# Antibody recognition of an acidic acyl carrier protein

The target is the polyketide-8 synthase acyl carrier protein from Actinomycetes, and the binder is an antibody Fv.

Target sequence: MAEITDDIRERVKKIVCDILEVEPAELTETTVYTEEFGADSLAVIEILTALEDTLDVSIDQAEAPRMVSLAGIYDVLAEA

Starting design: VH: EVTLKESGPALVKPTQTLTLTCTFSGFSADTDNFRVGWIRQPPGKALEWLANIYSYDFEYYNPSLKNRLTISKDTSKNQVVLTMTNMDPVDTATYYCARIKRRGIAVWGQGTMVTVSS VL: DIQMTQSPSSLSASVGDRVTITCLASEDINKFLAWYQQKPGKAPKLLIYAASNLQSGVPSRFSGSGSGTDYTLTISSLQPEDFATYYCQQERYNSLTFGGGTKVEIK

Computed backbone of the complex, before any changes:
Amino acid sequence: MAEITDDIRERVKKIVCDILEVEPAELTETTVYTEEFGADSLAVIEILTALEDTLDVSIDQAEAPRMVSLAGIYDVLAEA
Amino acid sequence: EVTLKESGPALVKPTQTLTLTCTFSGFSADTDNFRVGWIRQPPGKALEWLANIYSYDFEYYNPSLKNRLTISKDTSKNQVVLTMTNMDPVDTATYYCARIKRRGIAVWGQGTMVTVSS
Amino acid sequence: DIQMTQSPSSLSASVGDRVTITCLASEDINKFLAWYQQKPGKAPKLLIYAASNLQSGVPSRFSGSGSGTDYTLTISSLQPEDFATYYCQQERYNSLTFGGGTKVEIK
Repeated sequence: MAEITDDIRERVKKIVCDILEVEPAELTETTVYTEEFGADSLAVIEILTALEDTLDVSIDQAEAPRMVSLAGIYDVLAEA
Repeated sequence: EVTLKESGPALVKPTQTLTLTCTFSGFSADTDNFRVGWIRQPPGKALEWLANIYSYDFEYYNPSLKNRLTISKDTSKNQVVLTMTNMDPVDTATYYCARIKRRGIAVWGQGTMVTVSS
Repeated sequence: DIQMTQSPSSLSASVGDRVTITCLASEDINKFLAWYQQKPGKAPKLLIYAASNLQSGVPSRFSGSGSGTDYTLTISSLQPEDFATYYCQQERYNSLTFGGGTKVEIK
């Protein structure tokens, strides 16, 4: 994945908020939504898959444990 | 305002395939995240969940009925379609479509009664 | 699959009574639990979500509590319009399971 732009950050946050059914104001970059909102491992896989489809990228499912916050997602996307 | 409406046959013969359509409004299937599902209720009996489909194409099925169910969507028509094979008189029920949320199911269709009889 | 055991299956009560309905999940559902009211010929109506949160427009005499596997719906003072069937429903891992229902009838 190329450099993480503000557009990509906004699109990632929208996808995560949509799947978790939370308002954007409830979600900061460091919010661990598996702890704060009770999101389970299935919700994390749903987010991973939705990001692949929306951003047209490939994400190894082994990255799922890192994808429990926006910051973690940005790190994974930057490495791809 | 979000609304959903079920449509399909009122009468099905045993062994036939049932096809039900849920047509919804108040959100866009093309641009909005959504989850729509089907729940049935035999007369005088409990609610039973059948299947869900997400805007992201995740499909989830009741494990006891998984081999008989197919759920799909047509985003251009704001529709979700349920297909249930090999119908039997015990499948006689009111079939509801609903907008499924992690914070409860607040929006239900009015339901459609399907009778399975010779 | 998560089994939901709802009790009692029916009860008789008078207007003004405190009514308690319980729901047991076969495994921890982490408060992903909703309560519904259903009247004959109608779709279910959401009362409580996330175990304890009152849905908008639902009277405050309805309350929910519980965690883990044990959940309770309470009607603090039963009203004539509350005679209905009540269902619990869990939604963990996107698998939905309803309880068997509790019919609340006029004594």

Every structure and effect on binding described here is computed, not measured. Numbering runs sequentially along each chain. Binder residues are marked VH or VL, and unmarked residues belong to the target.

The starting design sits across acidic helices and their adjoining loops. In CDR-H2, VH Tyr56, VH Phe58 and VH Tyr60 cover the helical face from Leu42 to Ala50. VH Asn33 meets Asp18, while VH Lys101 and VH Arg102 lie against Glu21, the arginine also pairing with Glu46. VL contacts Gly38, Asp40, Leu42 and Glu46. Each variant is made from, and compared with, the best design so far, called the working design.

## 1. VH position 32

Replacing VH aspartate 32 with isoleucine is predicted to enhance binding greatly. In CDR-H1, the aspartate has no stable partner, whereas isoleucine rests on Ile15, Asp18 and Ile19. It probably covers a hydrophobic patch while removing a negative charge near Asp18. The replacement is carried forward.

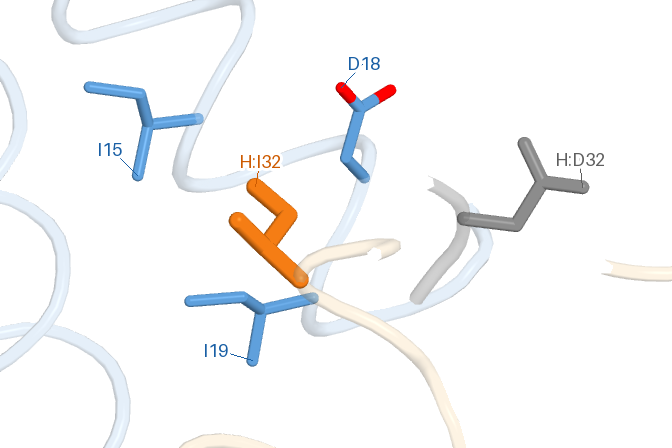
VH aspartate 32 (gray, overlaid on the new pose) to isoleucine (orange), with target Ile15, Asp18 and Ile19 in blue. Throughout, dashed lines are the polar contacts of just the one model drawn; the text goes by what most predictions agree on, which may be fewer bonds.

## 2. VH position 35

VH arginine 35 to histidine, in CDR-H1, disfavors binding in the prediction. Arginine forms salt bridges with Glu21 and Glu46 and a hydrogen bond to the Ile19 backbone. Histidine, shorter and mostly neutral, offers only a hydrogen bond to Glu46, suggesting that reach and charge matter. Arginine stays.

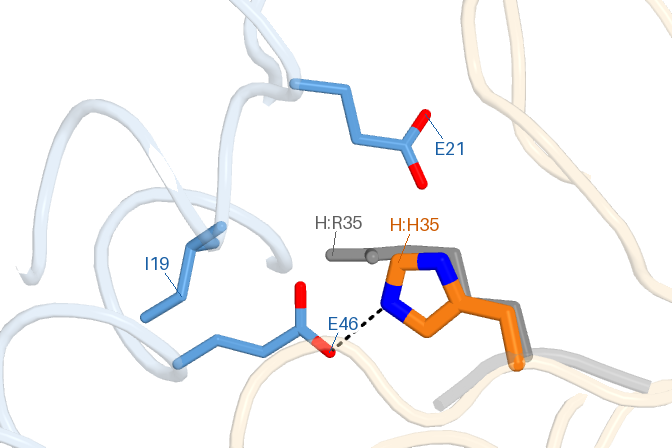
VH arginine 35 to histidine, with target Ile19, Glu21 and Glu46.

## 3. VH position 103 and VL position 94

The variant combining VH arginine 103 to lysine with VL asparagine 94 to serine is expected to gain affinity. In CDR-H3, arginine only grazes Glu21 and Val22, while lysine hydrogen-bonds to the Glu21 backbone. In CDR-L3, serine gives up asparagine's contact with Leu42 but bonds to Asp40 through its backbone as well as its side chain. Either could be responsible, and both are kept.

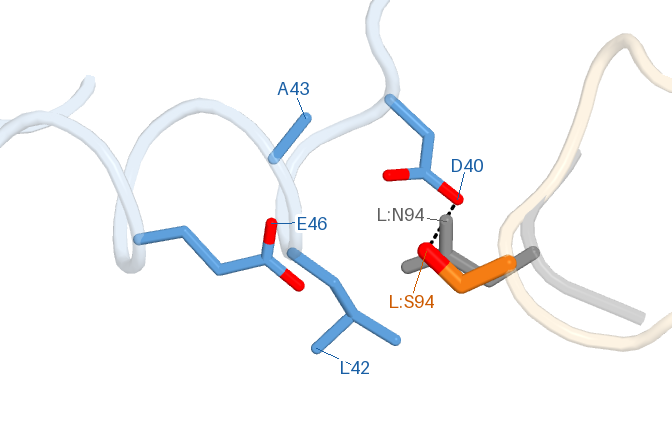
VL asparagine 94 to serine, with target Asp40, Leu42, Ala43 and Glu46.

## 4. VH position 54 and VL position 92

According to the prediction, the variant with VH tyrosine 54 to leucine and VL arginine 92 to serine binds much like the working design. Leucine largely loses tyrosine's contact with Glu46, and serine loses arginine's hold on Gly38 and the Thr34 backbone. New contacts from VL Tyr93 to Ala43 and Glu46 may compensate. Neither replacement is adopted.

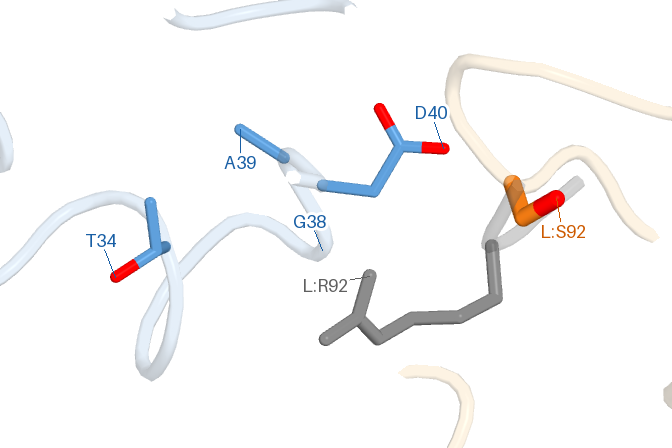
VL arginine 92 to serine, with target Thr34, Gly38, Ala39 and Asp40.

## 5. VH positions 32 and 56

Checked computationally, VH isoleucine 32 to aspartate with VH tyrosine 56 to phenylalanine looks like a large downgrade. Beforehand, isoleucine covers the Ile15 patch, and tyrosine lies over Thr49, Ala50 and Asp53, hydrogen-bonding to the last. The variant cannot be placed reliably on the target, so contacts cannot apportion the effect. It is set aside.

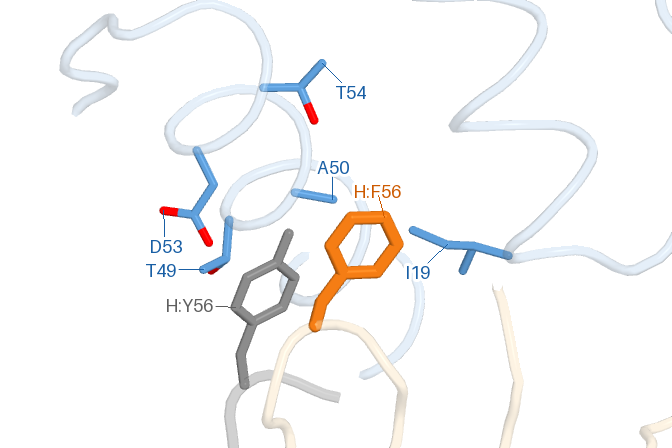
VH tyrosine 56 to phenylalanine, with target Thr49, Ala50 and Asp53.

## 6. VH position 56

The modelled interface for VH tyrosine 56 to glutamate is far worse than that of the working design. Glutamate still touches Thr49 and Asp53 but loses Ala50 and the hydrogen bond. Its carboxylate sits close to that of Asp53, making repulsion a likely cause. Tyrosine remains.

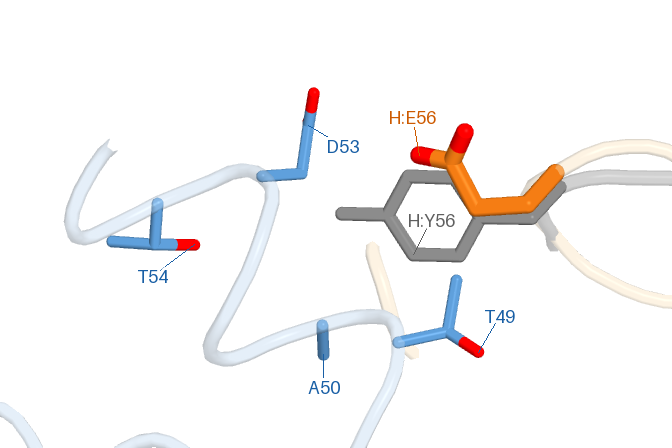
VH tyrosine 56 to glutamate, with target Thr49, Ala50 and Asp53.

## 7. VH position 55

By the computation, VH serine 55 to arginine likely enhances binding. Serine makes no lasting contact from CDR-H2, and arginine only brushes Asp53. Such light contact explains little, though added positive charge plausibly suits the acidic surface. Arginine joins the working design.

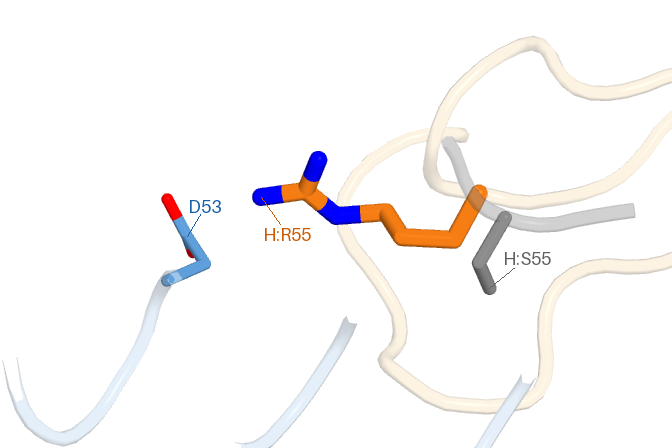
VH serine 55 to arginine, with target Asp53.

## 8. VH position 103

VH lysine 103 to arginine has a roughly neutral influence on predicted binding. A salt bridge with Glu26 takes the place of the bond to the Glu21 backbone. This tolerance hints that VL Ser94 supplies the predicted gain in variant 3. Lysine is retained.

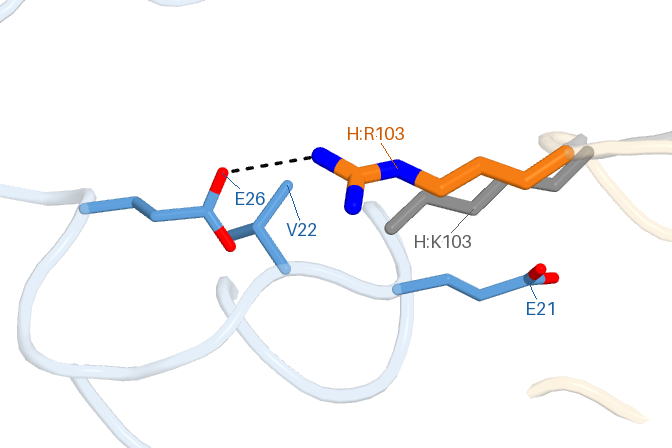
VH lysine 103 to arginine, with target Glu21, Val22 and Glu26.

## 9. VH position 56

The VH tyrosine 56 to phenylalanine variant is expected to keep about the same affinity. Both rings cover Thr49, Ala50 and Asp53, and here the tyrosine hydroxyl makes no hydrogen bond to the target. This points toward VH Asp32 as the liability in variant 5, although that design lacks VH Arg55. Tyrosine stays.

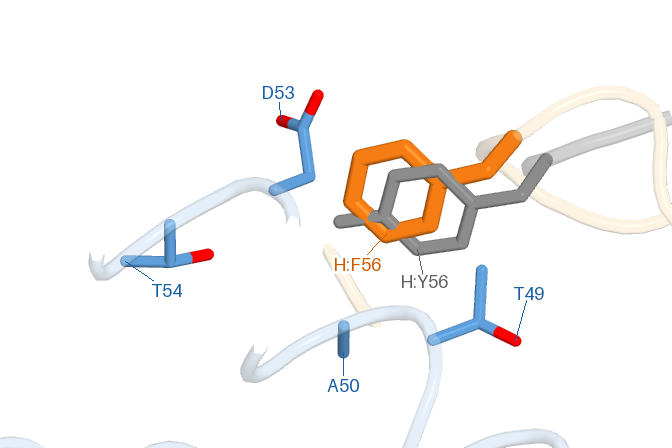
VH tyrosine 56 to phenylalanine, with target Thr49, Ala50 and Asp53.

## 10. VH position 56

The VH tyrosine 56 to isoleucine variant is predicted to bind about as well as the working design. Isoleucine keeps Thr49 and Asp53 but misses Ala50, while VH Arg55 gains a salt bridge with Asp53. An aromatic ring appears dispensable. The working design is unchanged.

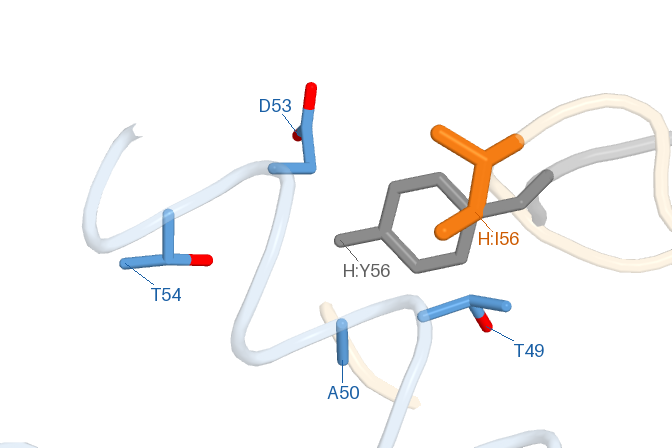
VH tyrosine 56 to isoleucine, with target Thr49, Ala50 and Asp53.

## 11. VH positions 32 and 101

In silico, VH isoleucine 32 to aspartate with VH lysine 101 to arginine looks like a downgrade. Arginine keeps lysine's contact with Glu21 and adds a salt bridge. Where isoleucine touches Ile15, Asp18, Ile19 and Ala50, aspartate rests only on Ile19 and brings like charge near Asp18. Given variant 1, aspartate is the likelier cause. Neither is kept.

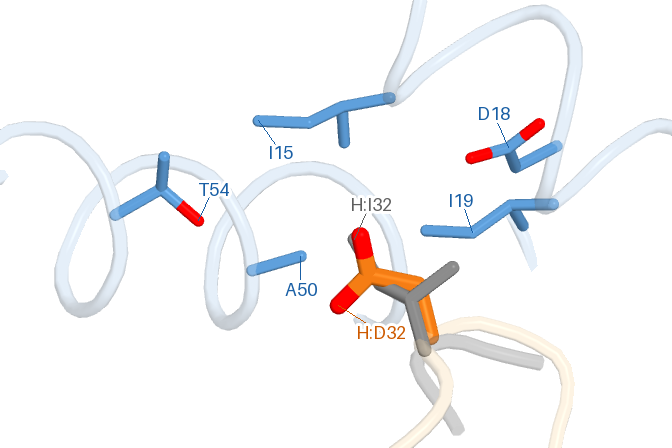
VH isoleucine 32 to aspartate, with target Ile15, Asp18, Ile19 and Ala50.

## 12. VH positions 54 and 56

With VH tyrosine 54 to histidine and VH tyrosine 56 to leucine, the computed interface is worse. Histidine adds a hydrogen bond to Glu46 but loses Leu42, leucine loses Ala50, and VH Arg35 no longer pairs with Glu46. Histidine may disturb that pairing, but neither replacement is tested alone. Both tyrosines remain.

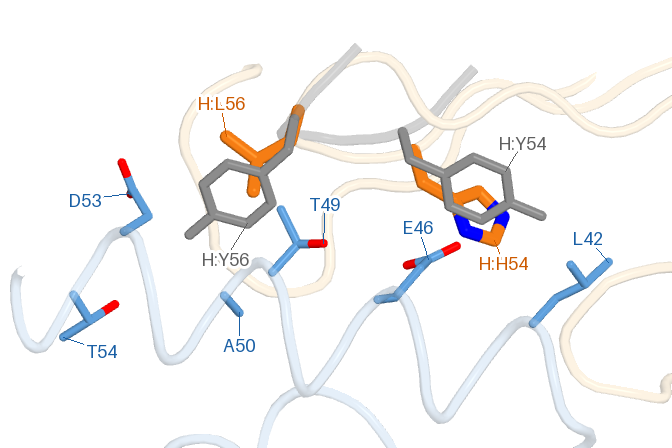
VH tyrosine 54 to histidine and VH tyrosine 56 to leucine, with target Leu42, Glu46, Thr49, Ala50 and Asp53.

## 13. VH position 60

The prediction indicates that VH tyrosine 60 to valine enhances binding. Tyrosine leans on Leu42, which valine scarcely reaches. VH Arg55 gains its salt bridge with Asp53, but it also does so in variants 10 and 12, so the contacts leave this result largely unexplained. Valine is carried forward.

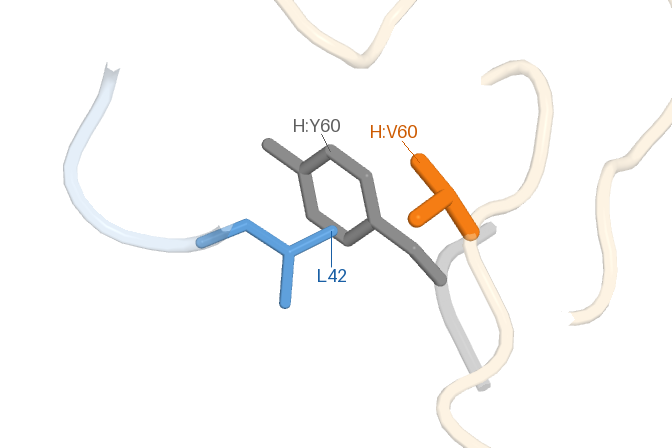
VH tyrosine 60 to valine, with target Leu42.

## 14. VH position 35

VH arginine 35 to tyrosine strongly disfavors modelled binding. Tyrosine hydrogen-bonds to Glu46 and the Ile19 backbone, but both salt bridges vanish, and VH Arg102 releases the Phe37 and Gly38 backbones. As with histidine, hydrogen bonding seems a poor substitute for charge between two glutamates. Arginine stays.

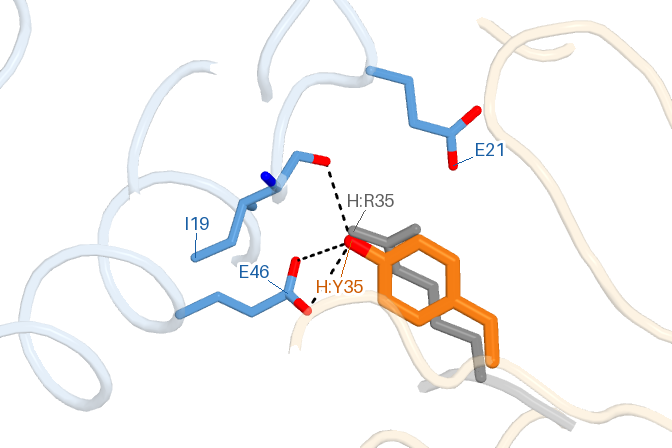
VH arginine 35 to tyrosine, with target Ile19, Glu21 and Glu46.

## 15. VH position 33

The VH asparagine 33 to arginine variant is expected to lose much affinity. Arginine preserves the hydrogen bond from CDR-H1 to the Asp18 backbone and adds packing and a salt bridge with that residue. These contacts do not explain the outcome, though the larger side chain may fit the loop poorly. Asparagine is retained.

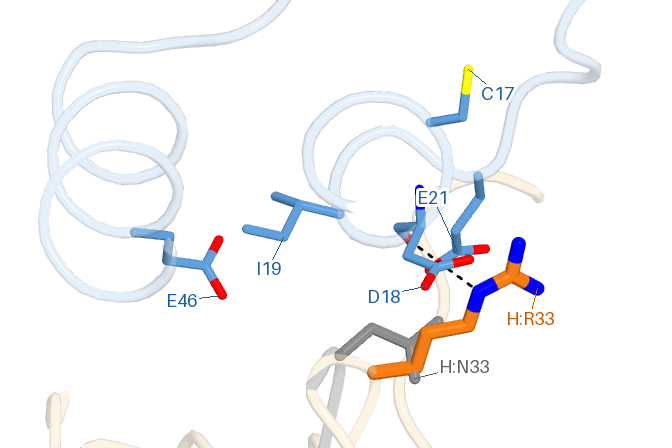
VH asparagine 33 to arginine, with target Cys17, Asp18, Ile19, Glu21 and Glu46.

## The final design and the target's preferences

The best design overall is variant 13: VH: EVTLKESGPALVKPTQTLTLTCTFSGFSADTINFRVGWIRQPPGKALEWLANIYRYDFEVYNPSLKNRLTISKDTSKNQVVLTMTNMDPVDTATYYCARIKRKGIAVWGQGTMVTVSS VL: DIQMTQSPSSLSASVGDRVTITCLASEDINKFLAWYQQKPGKAPKLLIYAASNLQSGVPSRFSGSGSGTDYTLTISSLQPEDFATYYCQQERYSSLTFGGGTKVEIK

It carries VH Ile32, VH Arg55, VH Val60, VH Lys103 and VL Ser94. Its interface is modelled with confidence, and it is predicted to bind far better than the start.

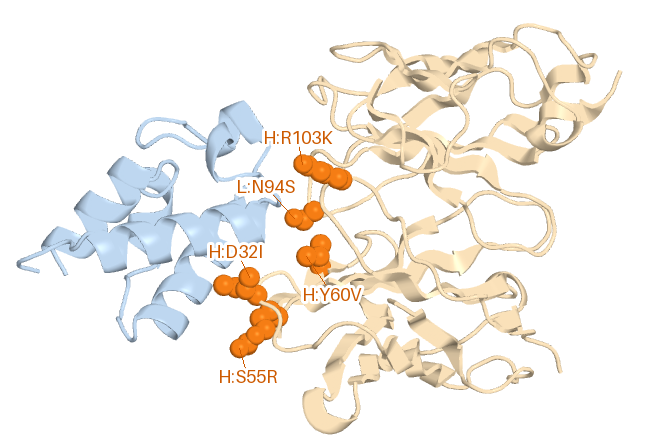
The final complex, with the target pale blue, the binder pale orange and side chains that differ from the start as orange spheres.

The predictions favor hydrophobic cover on the helices and well-placed positive charge. The clearest preferences are isoleucine at VH 32, over Ile15 and Ile19, and arginine at VH 35, between Glu21 and Glu46. They also favor asparagine at VH 33, arginine at VH 55, the smaller valine at VH 60 and probably serine at VL 94, beside Asp40. VH 56 accepts tyrosine, phenylalanine or isoleucine, and VH 103 accepts lysine or arginine. VH Phe58 and VH Arg102 make broad contacts, but their importance is untested.

The predictions argue against acidic side chains at VH 32 or VH 56, uncharged ones at VH 35, and arginine at VH 33, where even a new salt bridge accompanies a large predicted loss.